# Tuning a nanobody against a NifU family protein

The target is a NifU family protein from Actinomycetota, possibly a single domain of it, and the binder is a 120-residue nanobody. Every structure and binding effect described here is a computer prediction, with nothing measured.

Target sequence: MSGRRQPDIESVVSALHPFSSGLEADGYTLQVGLADGEGLCVEIVAGPEACEDCLIPKEMFTQMIVSTLDSKGLAFERVTLVYPNDRN

Starting nanobody: QVQLQESGGGLVQAGGSLRLSCAASGSFSYIILMGWYRQAPGKQRELVAAILDDGGTHYANSVKGRFTISRDNAANTVYLQMNSLKPEDTAVYYCNVFVLDDGGSYYQYWGQGTQVTVSS

Structure prediction before any mutation:
């Protein structure tokens, strides 16, 4: 269990804004949700004109998200990134 | 505050090779991801290859085995070695980077693009 202060969603949204801004240019929306046990869910939602071949691989993007949050003191015990094409 | 300088594009016959370079300069702490995208006329842009600061790489299926991405972290430069080129590789190639700026925030920057034309 982490003894750190609990991050709020506004701080997370602010920290991830550069990613969400770039995604919006490609037709995607970044959505965040806090989960029980200090988890973070980041979902990438495709709009009607989303650029299907533009997304960074999920594993790489997850590493970038985790690194960004750590650098700002917003670390989570678990980060789950959900892509539009995760429906296997 | 980041400038990207792309080079190495041009005209080449099918089966040939080209090497693209992109150097980043400006005010930043480090670059977490460098990559190459391409856009052919009338098509959406697509990710070609990407490389993380730890050396992890990704390639589009259409270029696997023919293209190699690498980076020189000391020079803040990314390279794309393109071998066995095909006419369908014809596109404008854009350098893309995600950087940590001096204020602790990550930003995305794009190059102006370099034309690659592969004649049949």
């Amino acid at each position: 269990m982490s003894g750190r202060r609990q991050p709020d969603i506004e701080s997370v949204v602010s920290a991830l804004h550069p990613f969400s801004s770039g995604l919006e240019a490609d037709g995607y929306t970044l959505q965040v949700g806090l989960a029980d046990g200090e988890g973070l869910c980041v979902e990438i939602v495709a709009g009607p004109e989303a650029c299907e071949d533009c997304l960074i691989p999920k594993e790489m993007f997850t590493q970038m998200i985790v690194s960004t949050l750590d650098s700002k003191g917003l670390a989570f015990e678990r980060v789950t990134l959900v892509y539009p094409n995760d429906r296997n | 505050q980041v400038q990207l300088q792309e080079s190495g594009g041009g005209l080449v016959q099918a089966g040939g090779s080209l090497r693209l370079s992109c150097a980043a300069s400006g005010s930043f702490s480090y670059i977490i991801l460098m990559g190459w995208y391409r856009q052919a006329p009338g098509k959406q842009r697509e990710l070609v290859a990407a490389i993380l600061d730890d050396g992890g790489t990704h390639y589009a299926n259409s270029v696997k085995g023919r293209f190699t991405i690498s980076r020189d972290n000391a020079a803040n430069t990314v390279y794309l070695q393109m071998n066995s080129l095909k006419p369908e590789d014809t596109a404008v190639y854009y350098c893309n980077v995600f950087v940590l700026d001096d204020g602790g925030s990550y930003y995305q920057y794009w190059g102006q693009g370099t034309q690659v034309t592969v004649s049949s």

Numbering is sequential along each chain, with no antibody scheme applied.

The starting design lays its three binding loops over a largely greasy, helical surface. In CDR1, Ile32 and Leu33 meet target Met64. In CDR2, Ala50, Leu52 and His58 gather around target Met60. In CDR3, Phe98, Tyr106 and Tyr107 cover the area around target Pro18 and Phe19. The framework holds the target loop from Cys51 to Cys54, and its Arg45 forms a salt bridge with target Asp26.

Each round changes the best nanobody so far, called the template, and is judged against it.

## Round 1: Positions 58, 98 and 106

Problem: What happens with His58Leu, Phe98Leu and Tyr106Ser?

Solution: Predicted affinity decreases sharply, and the model cannot place the variant reliably. In the template, His58 rests on target Pro57 and Met60, Phe98 on Phe19, Ile56 and Met64, and Tyr106 on Phe19, Ser67 and Thr68. Removing three rings probably sacrifices too much contact surface, though their shares cannot be separated.

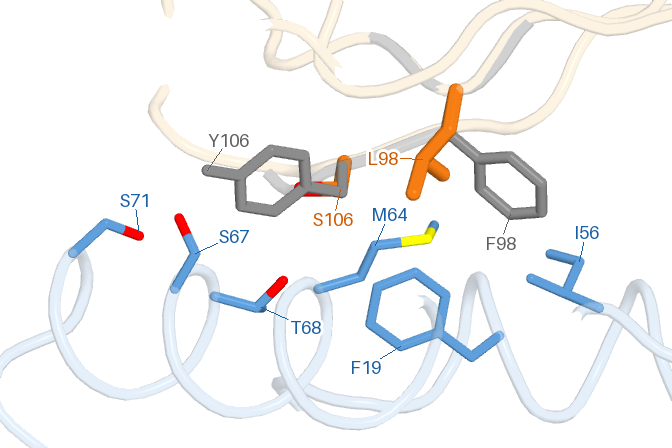
Tyr106Ser and Phe98Leu overlaid on the template's pose near target Phe19, Met64 and Thr68, with old side chains gray, new ones orange and target residues blue. These views use one predicted model apiece and draw its polar contacts as dashes; the text follows the consensus of the predictions, so the two can differ.

## Round 2: Positions 50 and 108

Problem: How does the nanobody take Ala50Trp with Gln108Ser?

Solution: It is far less likely to bind, by the model, which finds no dependable arrangement. Ala50 sits against target Met60, where tryptophan may simply not fit. Gln108, in CDR3, only grazes target Gly22, so crowding at position 50 is the likelier explanation.

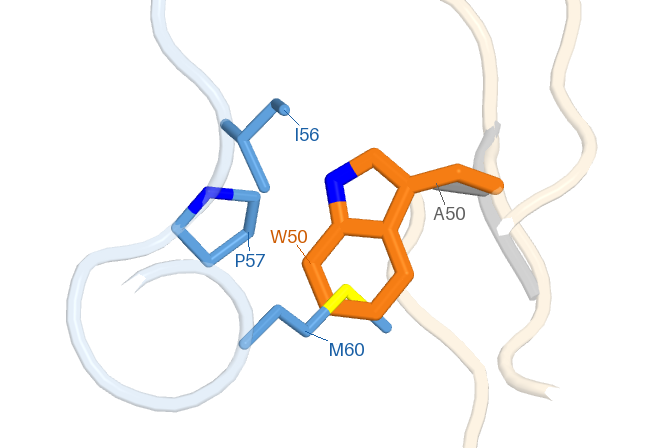
Ala50Trp overlaid on the template's pose beside target Ile56, Pro57 and Met60.

## Round 3: Positions 58 and 100

Problem: What do His58Tyr and Leu100Glu do together?

Solution: The predicted effect is strongly positive, and this variant becomes the template. Tyr58 touches target Pro57 and Met60 as histidine did, and its larger ring may cover them better. Position 100, in CDR3, makes no lasting contact before or after, though glutamate suits an exposed site. Elsewhere, nanobody Gln44 gains a hydrogen bond to the backbone of target Ala50, while Tyr106 leaves target Thr68. These modest shifts do not fully explain the gain.

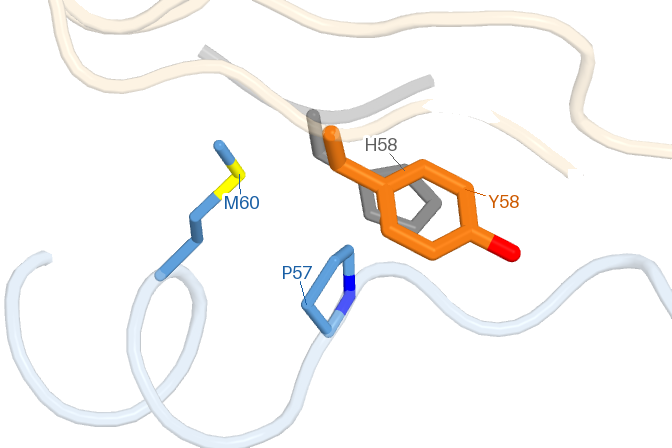
His58Tyr beside target Pro57 and Met60.

## Round 4: Positions 33, 58 and 98

Problem: Where do Leu33Gly, Tyr58Trp and Phe98Leu lead?

Solution: Predicted affinity falls steeply, and the docking becomes uncertain. Glycine removes the side chain covering target Ile56 and Met64, while Leu98 offers less surface than the ring that met target Phe19 and Met64. That may hollow out the interface, and the bulkier Trp58 could also fit poorly by target Pro57.

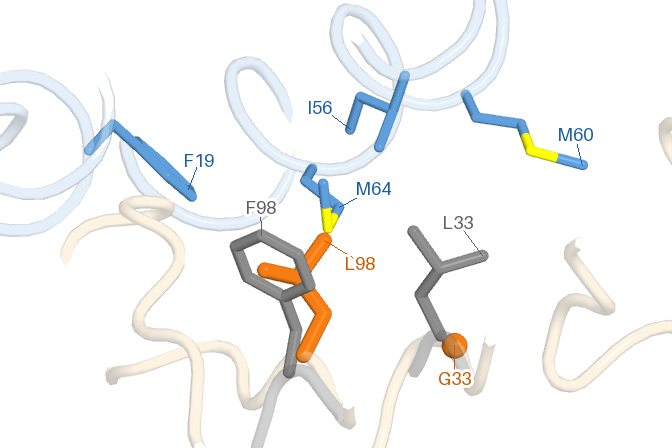
Phe98Leu and Leu33Gly overlaid on the template's pose near target Phe19, Ile56, Met60 and Met64.

## Round 5: Positions 54 and 103

Problem: What follows from Asp54Ser and Gly103Asp?

Solution: The predicted effect is strongly negative, with no trustworthy complex. Nanobody Asp54, in CDR2, only brushes target Gln63, but Gly103, in CDR3, hydrogen-bonds through its backbone to target Lys72. Glycine permits backbone shapes that other residues resist, so aspartate might distort this loop.

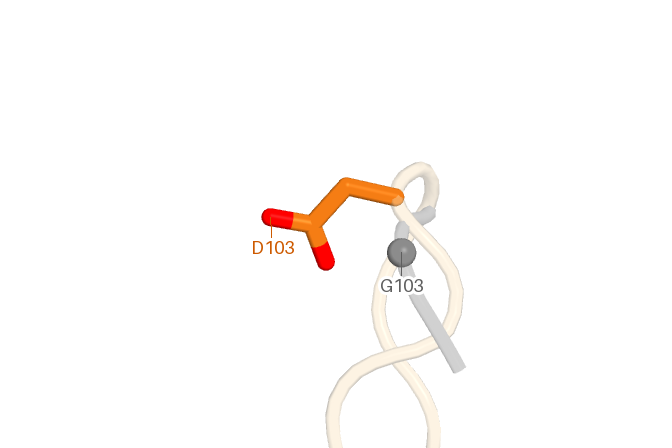
Gly103Asp overlaid on the template's pose, with no target residue near enough to draw.

## Round 6: Positions 32, 54 and 107

Problem: How do Ile32Leu, Asp54Asn and Tyr107Ala play out?

Solution: By the model, the variant is much less likely to bind. Leu32 keeps the contact with target Met64, and Asn54 gains a hydrogen bond to target Gln63. However, Ala107 hardly reaches target Pro18, which tyrosine covered. Nanobody Leu33 also loses target Ile56, and Gly103 loses its bond to target Lys72. The new hydrogen bond apparently cannot repay those losses.

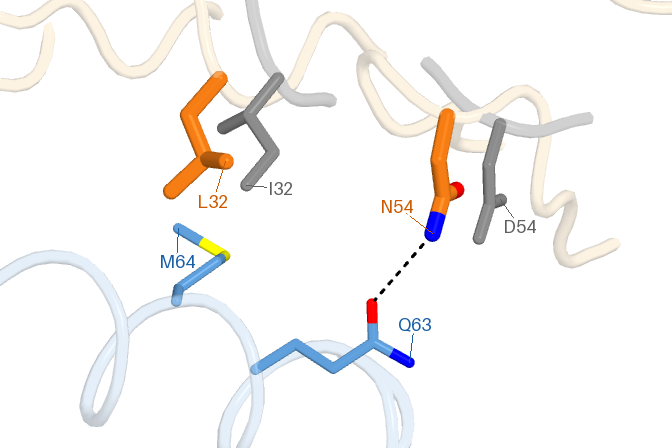
Ile32Leu and Asp54Asn beside target Gln63 and Met64.

## Round 7: Positions 52, 56 and 108

Problem: What is the effect of Leu52Ile, Gly56Ile and Gln108Leu?

Solution: Predicted affinity drops substantially, and no convincing placement emerges. In the template, Leu52 leans on target Met60, Gly56 skims it, and Gln108 skims target Gly22. Isoleucine branches right beside the backbone, so two of them may strain CDR2 despite their suitable greasiness.

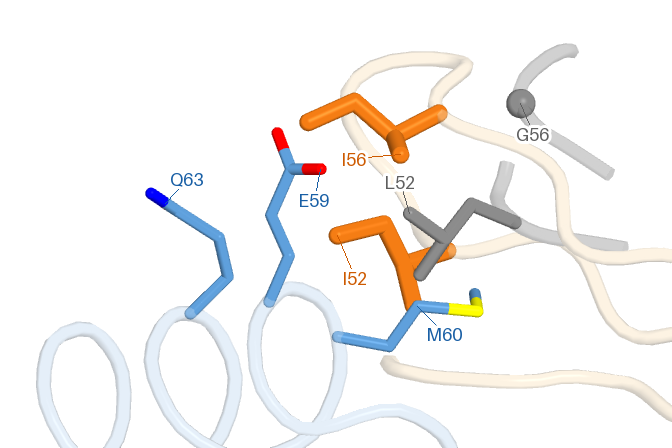
Leu52Ile and Gly56Ile near target Glu59, Met60 and Gln63.

## Round 8: Positions 52 and 107

Problem: How does the design respond to Leu52Pro and Tyr107Ser?

Solution: It becomes far less likely to bind, by the model, and its position is unresolved. Proline shortens the side chain facing target Met60 and constrains the backbone. Serine removes the ring lying against target Pro18. Either could be responsible.

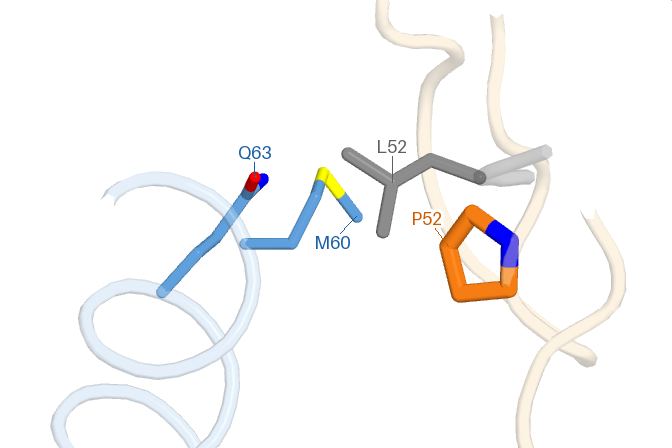
Leu52Pro beside target Met60 and Gln63.

## Round 9: Positions 53, 98 and 106

Problem: What comes of Asp53Asn, Phe98Ala and Tyr106Phe?

Solution: The predicted effect is heavily negative, again without a reliable complex. Nanobody Asp53, in CDR2, has no persistent partner. Ala98 gives up the ring against target Phe19 and Met64, and Phe106 lacks the hydroxyl available to bond with target Ser67. Shrinking Phe98 is a recurring suspect, though never tested alone.

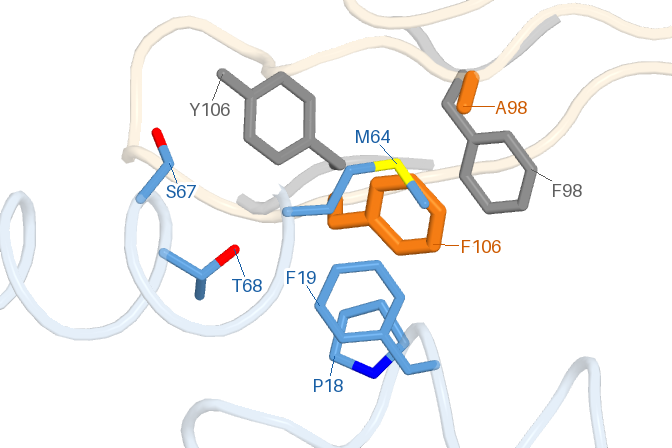
Tyr106Phe and Phe98Ala overlaid on the template's pose near target Phe19, Met64 and Ser67.

## Round 10: Positions 32 and 56

Problem: What do Ile32Val and Gly56Leu bring?

Solution: Predicted affinity is essentially unchanged, so the template stays. Leu56 settles against target Glu59 and Met60, where glycine offered almost nothing. The shorter Val32 nearly loses target Met64, which Tyr106 now reaches. Gains and losses may cancel.

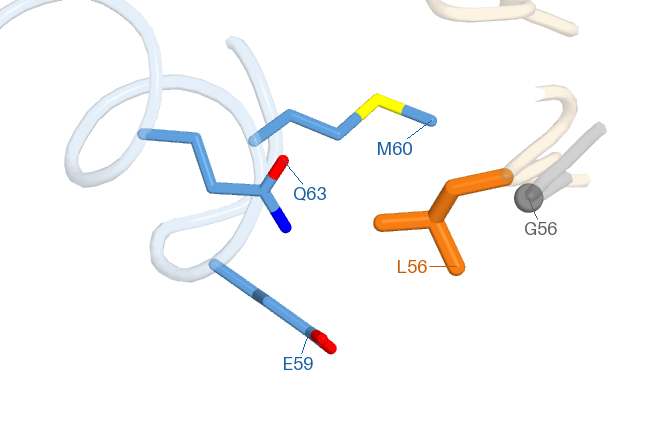
Gly56Leu beside target Glu59, Met60 and Gln63.

## Round 11: Positions 33, 56 and 108

Problem: How does Gly56Leu fare alongside Leu33Phe and Gln108Trp?

Solution: Predicted affinity increases, and all three changes enter the template. Phe33 keeps target Ile56 and Met64 and adds Met60. Leu56 again meets target Glu59 and Met60. Trp108 goes from glutamine's glancing contact to lying against target Ile56 and Met64, with a hydrogen bond to the Pro18 backbone. Nanobody Leu52 also extends to target Gln63 and Met64.

In exchange, Ile32 leaves target Met64, Tyr58 leaves target Met60, and Tyr37 loses its hydrogen bond to target Cys54. Fuller coverage of the hydrophobic patch plausibly outweighs this, though no single change can claim the credit.

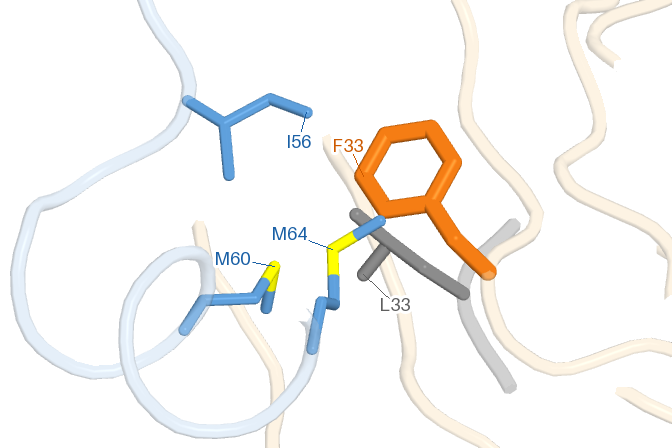
Leu33Phe beside target Ile56, Met60 and Met64.

## Round 12: Positions 51 and 106

Problem: What results from Ile51Arg and Tyr106Arg?

Solution: The predicted effect is about neutral, and neither change is kept. Position 51, in CDR2, remains marginal to target Met60. Tyr106 touched target Pro18, Thr68 and Lys72 and hydrogen-bonded to Ser71, whereas arginine stays against Thr68 and bonds to it and Ser67. Nanobody Trp108 gains contact with target Pro18 and Phe19, while Gly104 loses its backbone bond to target Lys72. Position 106 seems to accept another long hydrogen-bonding side chain.

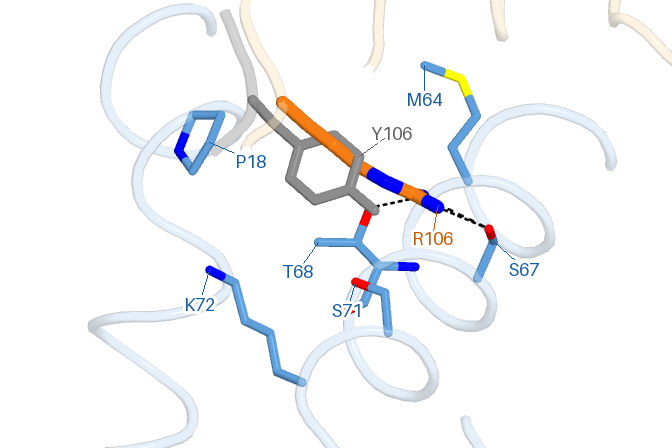
Tyr106Arg among target Pro18, Ser67, Thr68, Ser71 and Lys72.

## Round 13: Positions 56 and 57

Problem: How do Leu56Phe and Thr57Ile compare with the template?

Solution: The variant is less likely to bind, by the model. Phe56 retains target Glu59 and Met60 and adds Gln63, while position 57, also in CDR2, only grazes target Met60 either way. The contacts do not explain the decline.

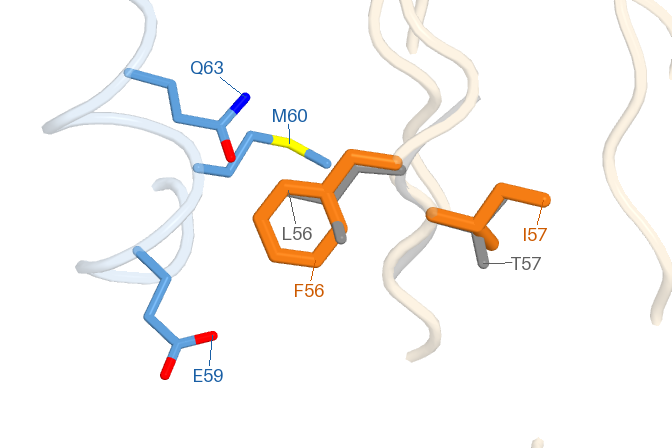
Leu56Phe and Thr57Ile near target Glu59, Met60 and Gln63.

## Round 14: Positions 52 and 56

Problem: What happens under Leu52Val and Leu56Lys?

Solution: Predicted affinity decreases. Val52 holds target Met60 but loses Gln63 and Met64. Lys56 gives up leucine's close fit and forms no salt bridge with target Glu59. Although nanobody Ile32 regains target Met64, thinner hydrophobic cover from CDR2 is a reasonable explanation.

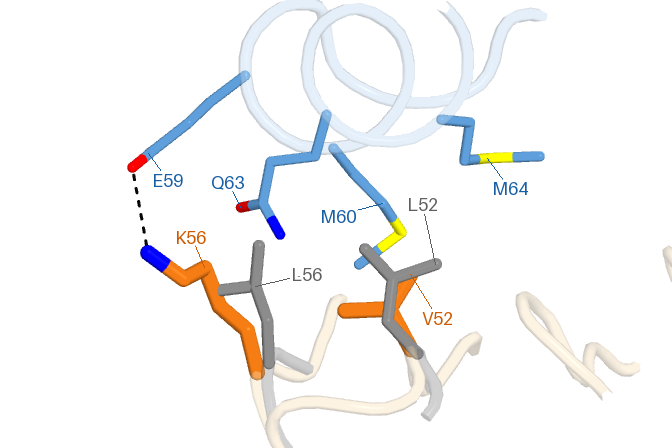
Leu52Val and Leu56Lys near target Glu59, Met60, Gln63 and Met64.

## Round 15: Positions 50 and 58

Problem: What do Ala50Arg and Tyr58Trp produce?

Solution: The predicted effect is strongly negative, and the nanobody docks differently. Arg50 trades target Met60 for a salt bridge with Asp26 and a hydrogen bond to the Cys54 backbone. Trp58 leaves target Pro57 for the loop from Cys51 to Cys54, hydrogen-bonding to its backbone. As in round 2, the original arrangement may lack room for a large residue at position 50.

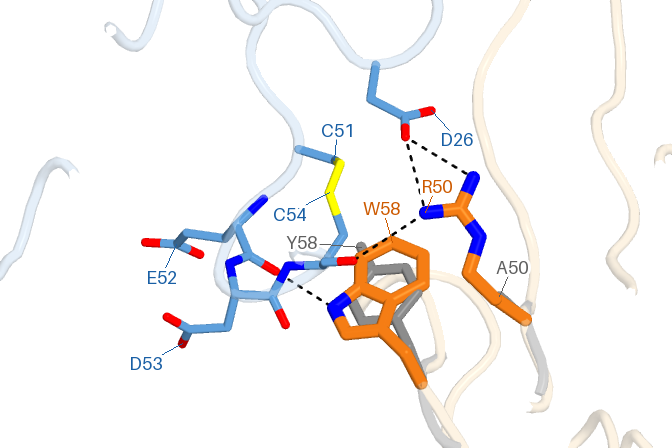
Tyr58Trp and Ala50Arg near target Asp26 and Cys51 to Cys54, with the old binder overlaid on the new pose.

## Round 16: Positions 57, 58 and 98

Problem: What is the outcome of Thr57Trp, Tyr58Met and Phe98Asn?

Solution: Predicted affinity decreases greatly, leaving no credible placement. Trp57 adds bulk at a peripheral site, and Met58 removes the ring on target Pro57. Asn98 puts a small polar group where phenylalanine met target Pro18, Phe19 and Met64, probably a poor match for that greasy surface.

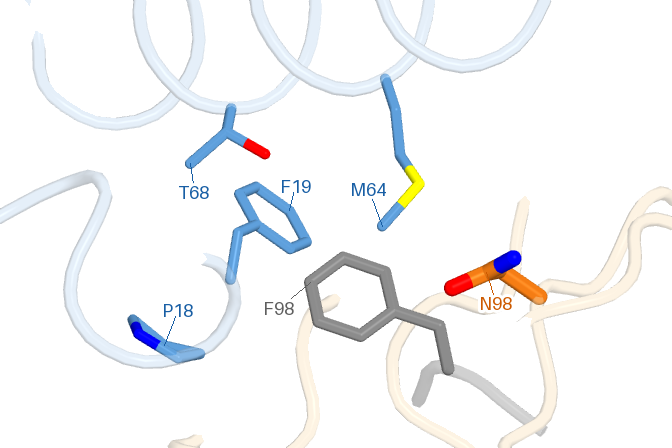
Phe98Asn near target Pro18, Phe19, Met64 and Thr68.

## What this target wants

The best design comes from round 11 and carries Leu33Phe, Gly56Leu, His58Tyr, Leu100Glu and Gln108Trp. Its interface is confidently modelled, and it is far more likely to bind than the start, by the model.

Final nanobody: QVQLQESGGGLVQAGGSLRLSCAASGSFSYIIFMGWYRQAPGKQRELVAAILDDGLTYYANSVKGRFTISRDNAANTVYLQMNSLKPEDTAVYYCNVFVEDDGGSYYWYWGQGTQVTVSS

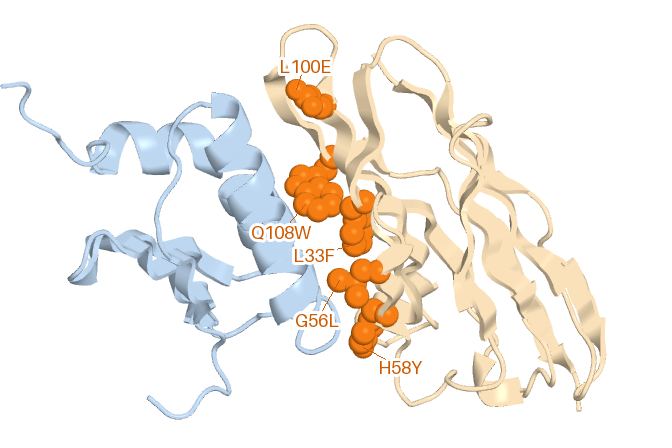
The whole final complex, with the target pale blue, the binder pale orange and side chains that differ from the start as orange spheres.

Because changes always came in groups, preferences at single positions are inferences. The predictions favor aromatic side chains at nanobody positions 33, 98 and 108, covering target Pro18, Phe19, Ile56, Met60 and Met64. Around target Met60, they favor a small Ala50 and leucines at 52 and 56, with Tyr58 on neighboring Pro57. Position 106 appears to suit a long side chain that can hydrogen-bond, either tyrosine or arginine. The framework contacts persist, including Arg45 with target Asp26 and the backbone bond between Leu47 and target Asp53.

The predictions argue against shrinking Phe98 or Tyr107, enlarging Ala50, and replacing Leu52 or Gly103. Above all, they favor keeping the hydrophobic patch covered over trading that cover for new polar bonds.